Q: The site features a phenylalanine at the end of a helix, on a pentatricopeptide repeat-containing protein from Stephania, possibly a single domain of it.

The target sequence is: MIGGLAQHGHGREALNMFNHMLKEGVSPNHVALVSVLCACNHAGLVTEAKQYFSSMEESFGVEPKQEHYACMIDLLGRAGRLDEAMELVDNMPFEVTAPVWGCPPWCLKNS

The starting nanobody is: QVQLVETGGGLVQPGGSLKLSCAASGSVSSIYKSGWYRQAPGKQRELVATMIGLIVVESEDSVKGRFTISRDNAKNTVYLQMNSLKPEDTAVYYCNARIDRDDYEQYWGQGTQVTVSS

How do the two meet?

A: Every structure and binding outcome here is computed rather than measured. Numbering is sequential along each chain, with no antibody scheme. That phenylalanine is target Phe60. In the binder's CDR2 loop, Ile52 and Ile55 rest against it and target Leu22, while Arg101 in CDR3 hydrogen-bonds to its backbone. Each step alters the best nanobody so far, the incumbent, and is compared with it.

Q: What does Gly53→Asp/Leu54→Arg do?

A: Predicted binding is greatly reduced. Binder Gly53 grazes target Ser55 and Ser59, while Leu54 lies against target Gln51 and makes a backbone hydrogen bond to Ser55. The variant has no reliable placement, so neither new charge can be singled out.

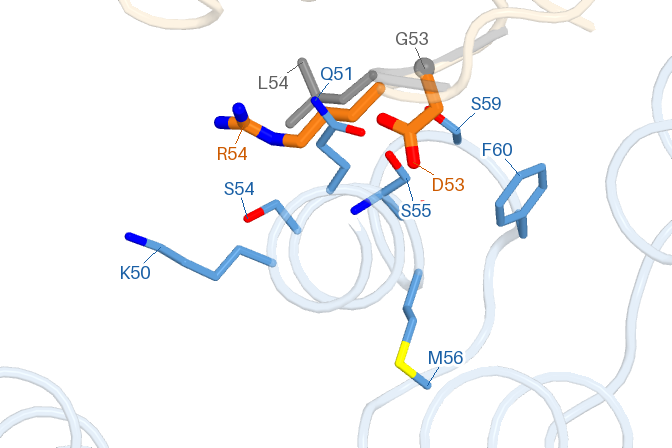
Gly53→Asp/Leu54→Arg near target Gln51, Ser55 and Ser59, with old side chains gray, new ones orange and target residues blue. Only one of the repeated predictions is pictured each time, with dashes for its possible hydrogen bonds; only those that persist from model to model count as bonds in the text.

Q: And Ser34→Ala/Leu54→Gly?

A: Predicted binding is essentially unchanged, so the incumbent stays. Binder position 34 makes no lasting contact either way. Gly54 gives up leucine's contacts, but binder Gly53 takes over the bond to target Ser55 and Tyr32 replaces Ile52 against target Phe60, which may compensate.

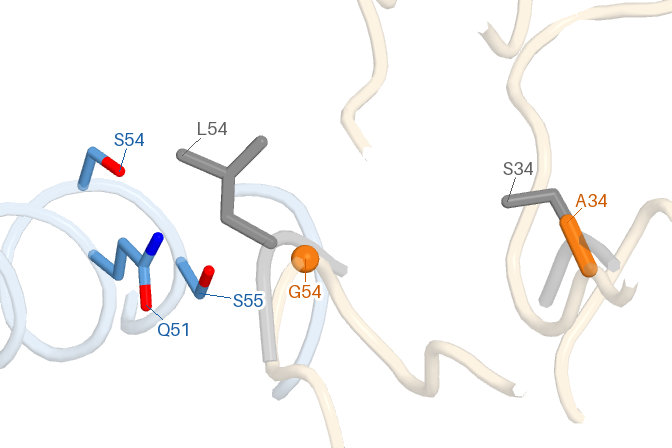
Ser34→Ala/Leu54→Gly, with target Gln51, Ser54 and Ser55.

Q: What about Leu54→Gly/Glu58→Asp?

A: It ranks about level and is not kept. Binder Asp58 forms a salt bridge with target Lys23, where glutamate simply rested, and binder Gly53 again bonds to target Ser55. Lost packing, including leucine's on target Gln51, may offset this.

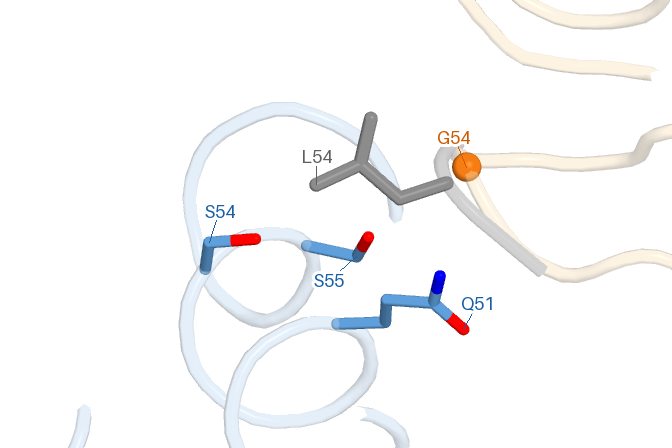
Leu54→Gly beside target Gln51, Ser54 and Ser55.

Q: How does Lys33→Gln/Leu54→Asn fare?

A: It ranks higher and becomes the incumbent. Binder Asn54 keeps the backbone bond to target Ser55 and adds a hydrogen bond to target Ser54, while binder Tyr32 settles against Phe60. A small amide plausibly suits these serines better than leucine does. Position 33 has no stable contact before or after, though its contribution cannot be separated.

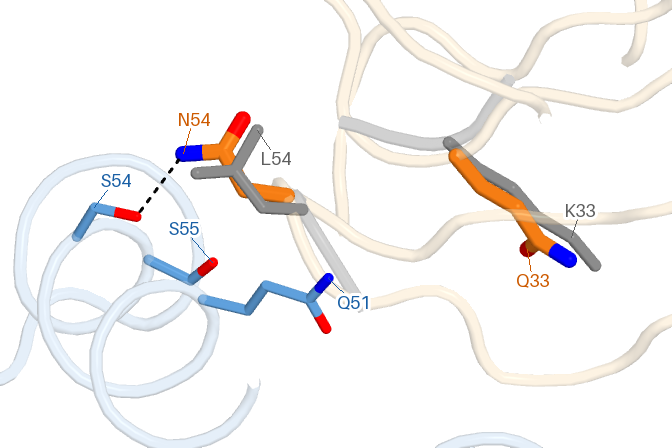
Lys33→Gln/Leu54→Asn, with target Gln51, Ser54 and Ser55.

Q: What comes of Val57→Glu/Arg101→Leu?

A: It ranks far lower, with no dependable binding geometry. Binder Val57 lies against target Asn19 and Lys23, and Arg101 hydrogen-bonds to target Ser27 and the Phe60 backbone. Leucine's side chain cannot make such bonds, and glutamate puts charge at a packing position; either could be responsible.

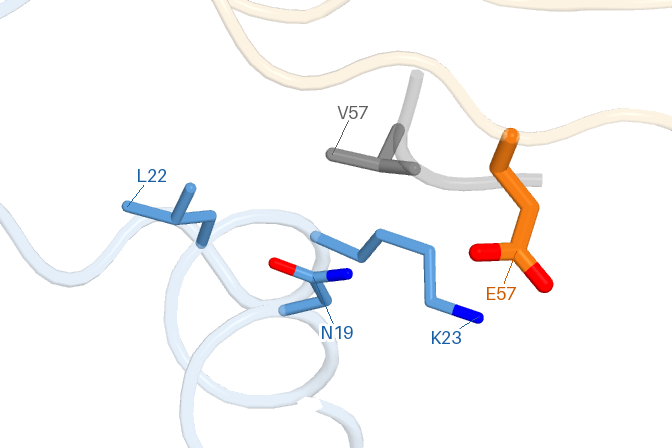
Val57→Glu near target Asn19, Leu22 and Lys23.

Q: And Asn54→Gly/Val56→Pro?

A: Predicted binding is sharply reduced, and the complex becomes uncertain. Glycine removes the amide that reaches target Ser54. Binder Val56 only brushes the target, but proline restricts the backbone and might distort CDR2.

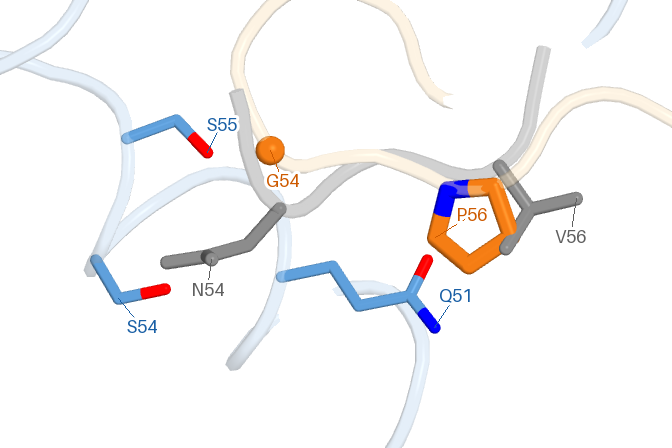
Asn54→Gly/Val56→Pro beside target Gln51, Ser54 and Ser55.

Q: What happens with Ile55→Val/Glu58→Phe?

A: The design ranks much lower and cannot be placed reliably. In the incumbent, Ile55 nestles among target Gln51, Tyr52, Ser55 and Phe60, and binder Glu58 forms a salt bridge with target Lys23. Less hydrophobic bulk and a lost charge pair are both plausible causes.

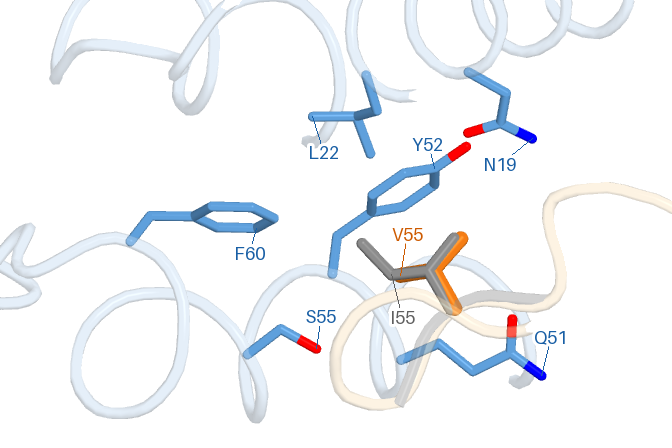
Ile55→Val among target Gln51, Tyr52, Ser55 and Phe60.

Q: How about Ile55→Leu/Val56→Phe?

A: Predicted binding is heavily reduced, leaving no trustworthy contacts to examine. Leucine branches differently from isoleucine and may fit target Tyr52 and Phe60 less well, or a ring at the peripheral binder position 56 may disturb the loop.

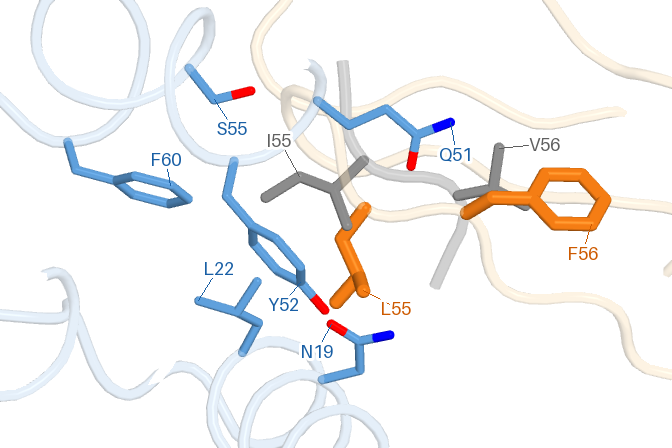
Ile55→Leu/Val56→Phe near target Asn19, Gln51, Tyr52 and Phe60.

Q: And Ile55→Phe/Glu105→Arg?

A: Predicted binding is greatly improved, and both substitutions carry forward. Binder Phe55 touches target Gln51, Tyr52 and Phe60, as isoleucine does, and also reaches Leu22. The nanobody shifts: its Tyr32 bonds to the Phe60 backbone, and its Asn54 trades earlier bonds for a backbone bond to target Ser59. The larger ring probably fills this hydrophobic, aromatic patch better. Position 105 makes no lasting contact either way, although its charge reversal could matter.

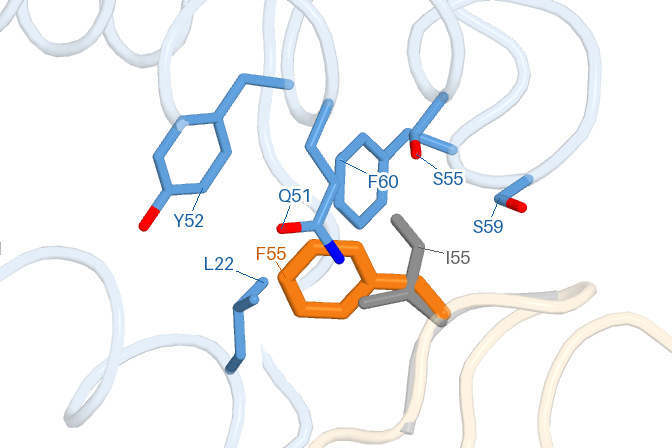
Ile55→Phe among target Leu22, Gln51, Tyr52 and Phe60.

Q: What does Gly53→Arg/Phe55→Leu do?

A: It ranks far lower. Binder Arg53 leans on target Ser59, which glycine hardly reaches, but Leu55 retains only target Phe60, losing Leu22, Gln51 and Tyr52. The nanobody moves, and its Tyr32 loses the bond to Phe60. The missing ring looks the likelier cause.

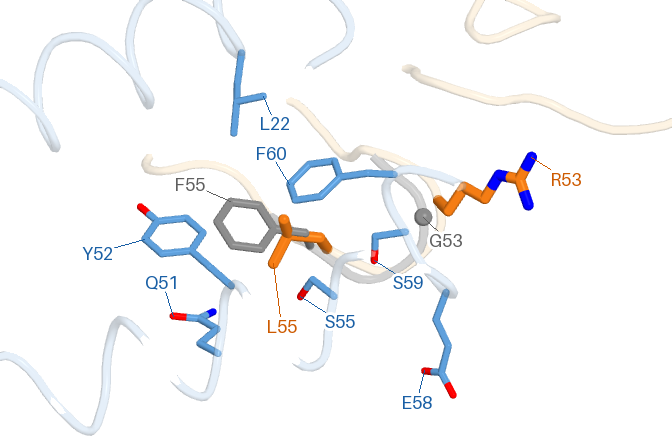
Gly53→Arg/Phe55→Leu near target Leu22, Tyr52, Ser59 and Phe60.

Q: How does Phe55→Ile/Val57→Ile fare?

A: Predicted binding is strongly reduced. Binder Ile57 adds contact with target Asn19, but Ile55 lets go of target Leu22. The nanobody shifts, restoring Asn54's earlier bonds and breaking those from its Tyr32 and Arg98 to the target backbone. Since binder Arg105 is still present, this supports a role for Phe55, without isolating it.

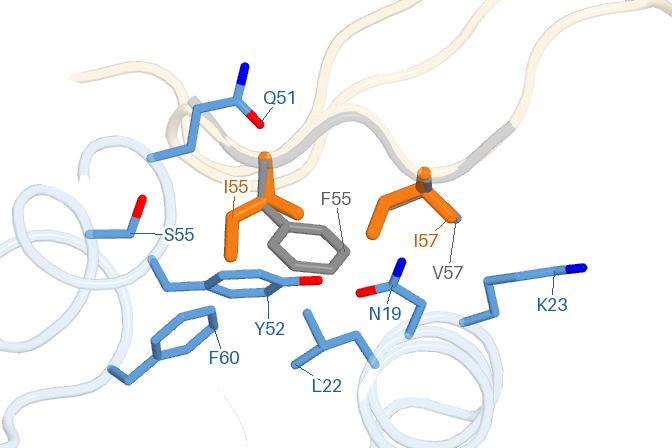
Phe55→Ile/Val57→Ile near target Asn19, Leu22, Tyr52 and Phe60.

Q: What about Gly53→Arg alone?

A: It ranks higher and is the new incumbent. Where glycine just skims target Ser59, arginine lies against it and hydrogen-bonds to the backbone of target Glu58. Binder Gln33 also gains a bond to the target Leu22 backbone, though Asn54 loses its own to Ser59. A long hydrogen-bond donor seems to suit the free carbonyls typical of a helix end. This also points to Leu55 as the problem in the earlier pairing.

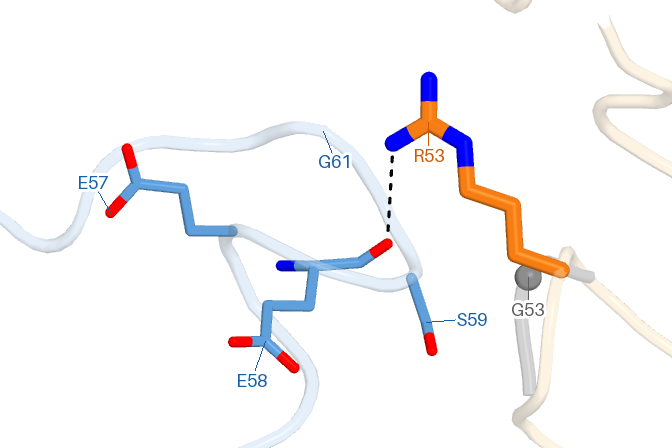
Gly53→Arg beside target Glu57, Glu58, Ser59 and Gly61.

Q: And Asn54→Gly/Arg101→Lys?

A: This step ranks far lower, with no credible docking arrangement. Binder Asn54 now makes little contact, whereas Arg101 lies against target Ser27 and Gly61 and bonds to the backbones of Pro28 and Phe60. Lysine keeps the charge but lacks arginine's broad guanidinium group, which may matter; glycine could also loosen CDR2.

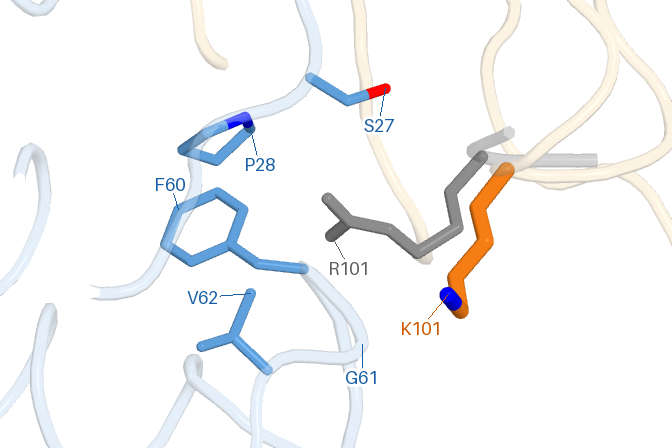
Arg101→Lys near target Ser27, Pro28, Phe60 and Gly61.

Q: What happens with Arg101→Asn?

A: Predicted binding is greatly reduced, and no clear binding mode remains. This single substitution shows that the model depends on binder Arg101. Asparagine can donate hydrogen bonds but is probably too short to bridge target Pro28 and Phe60.

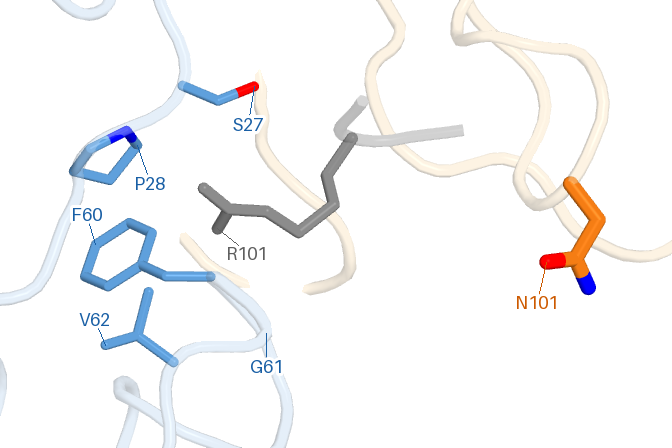
Arg101→Asn near target Ser27, Pro28, Phe60 and Gly61.

Q: How about Tyr32→Arg/Ser59→Phe?

A: It ranks much lower, and its position is unresolved. Binder Tyr32 rests on target Ser27 and Phe60 and bonds to the latter's backbone, a double role arginine may not reproduce. Binder Ser59 only grazes target Lys23, and a ring there might crowd the interface.

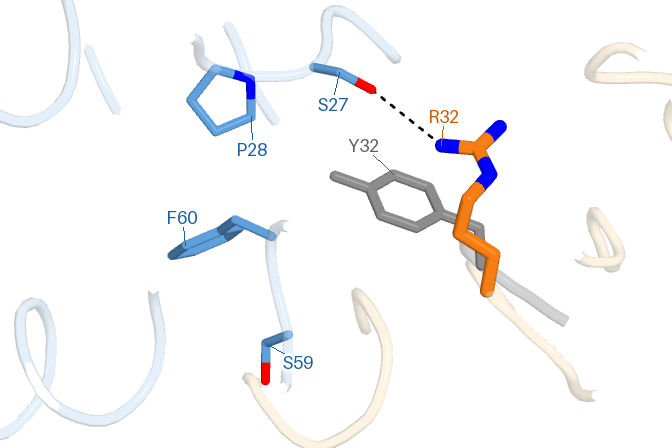
Tyr32→Arg beside target Ser27, Pro28, Ser59 and Phe60.

Q: What comes of Arg53→Pro/Asn54→Leu?

A: Predicted binding is severely reduced, without a settled complex. Proline cannot supply arginine's hydrogen bond to target Glu58 and may bend the loop. Leucine replaces an asparagine that scarcely meets target Ser59, so its share is unclear.

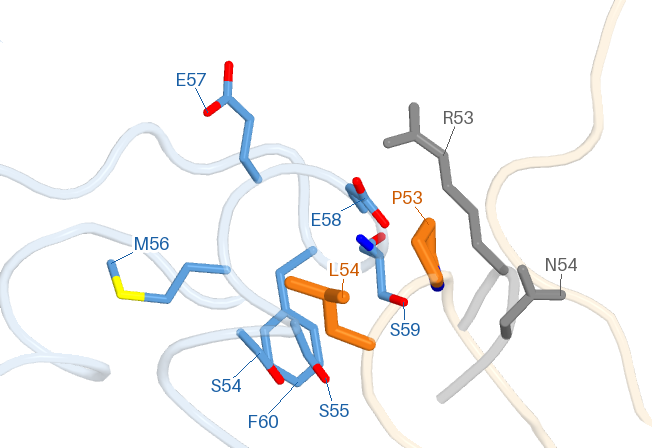
Arg53→Pro/Asn54→Leu near target Ser55, Glu58 and Ser59.

Q: And Ser59→Tyr/Tyr104→Leu?

A: The variant ranks far lower and has no convincing placement. Binder Tyr104 hydrogen-bonds to the backbone of target Ser27, which a leucine side chain cannot do. Added bulk at binder position 59, near target Lys23, is another possible cause.

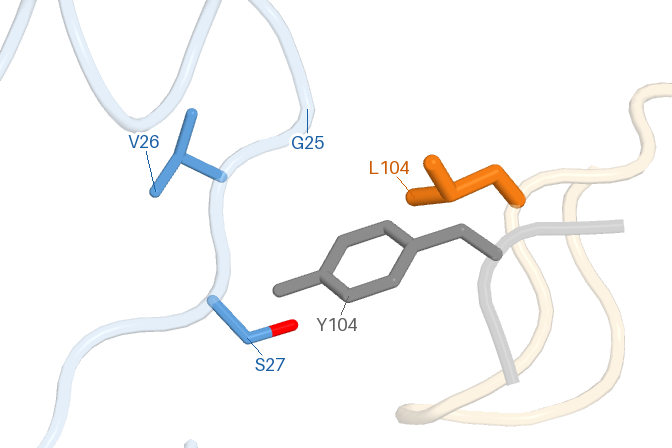
Tyr104→Leu beside target Gly25, Val26 and Ser27.

Q: What does Val57→Thr/Tyr104→Lys do?

A: Predicted binding is sharply reduced, and the geometry is again uncertain. Threonine brings a hydroxyl where binder Val57 presses against target Leu22 and Lys23, while lysine replaces the tyrosine bonded to target Ser27. Either change could explain the loss.

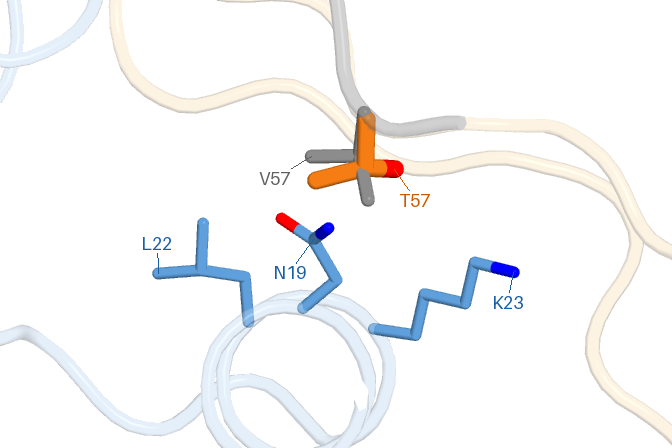
Val57→Thr near target Asn19, Leu22 and Lys23.

Q: Which design ranks highest overall?

A: The one carrying Lys33→Gln/Gly53→Arg/Leu54→Asn/Ile55→Phe/Glu105→Arg. It ranks far higher than the start, and its interface is predicted with confidence.

Its sequence is: QVQLVETGGGLVQPGGSLKLSCAASGSVSSIYQSGWYRQAPGKQRELVATMIRNFVVESEDSVKGRFTISRDNAKNTVYLQMNSLKPEDTAVYYCNARIDRDDYRQYWGQGTQVTVSS

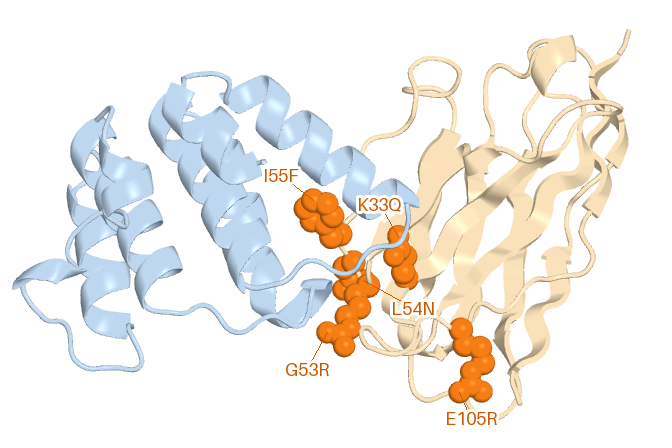
The whole final complex, with the target pale blue, the binder pale orange and side chains that differ from the start as orange spheres.

Q: So what does this target want from a binder?

A: The predictions favor a hydrophobic center ringed by hydrogen bonds to the target's backbone. At the center, they prefer phenylalanine at binder position 55, against target Tyr52 and Phe60, with binder Ile52 and Val57 covering target Leu22. Around it, they favor long donors: binder Arg53 reaching target Glu58, and binder Arg101 bridging target Pro28 and Phe60. Both arginines are supported by single substitutions.

Binder Tyr32 and Tyr104 add bonds to the backbones of target Phe60 and Ser27, though their importance is inferred only from paired changes. Binder Gln33 and Arg98 extend that network, while binder Leu47, Glu58 and Glu60 meet target Lys23 through packing, a backbone bond and a salt bridge, respectively.

The predictions disfavor replacing binder Arg101. More tentatively, because those substitutions come in pairs, they argue against smaller aliphatic residues at binder position 55, polar ones at 57, aromatic ones at 59, proline in CDR2 and the loss of either interface tyrosine.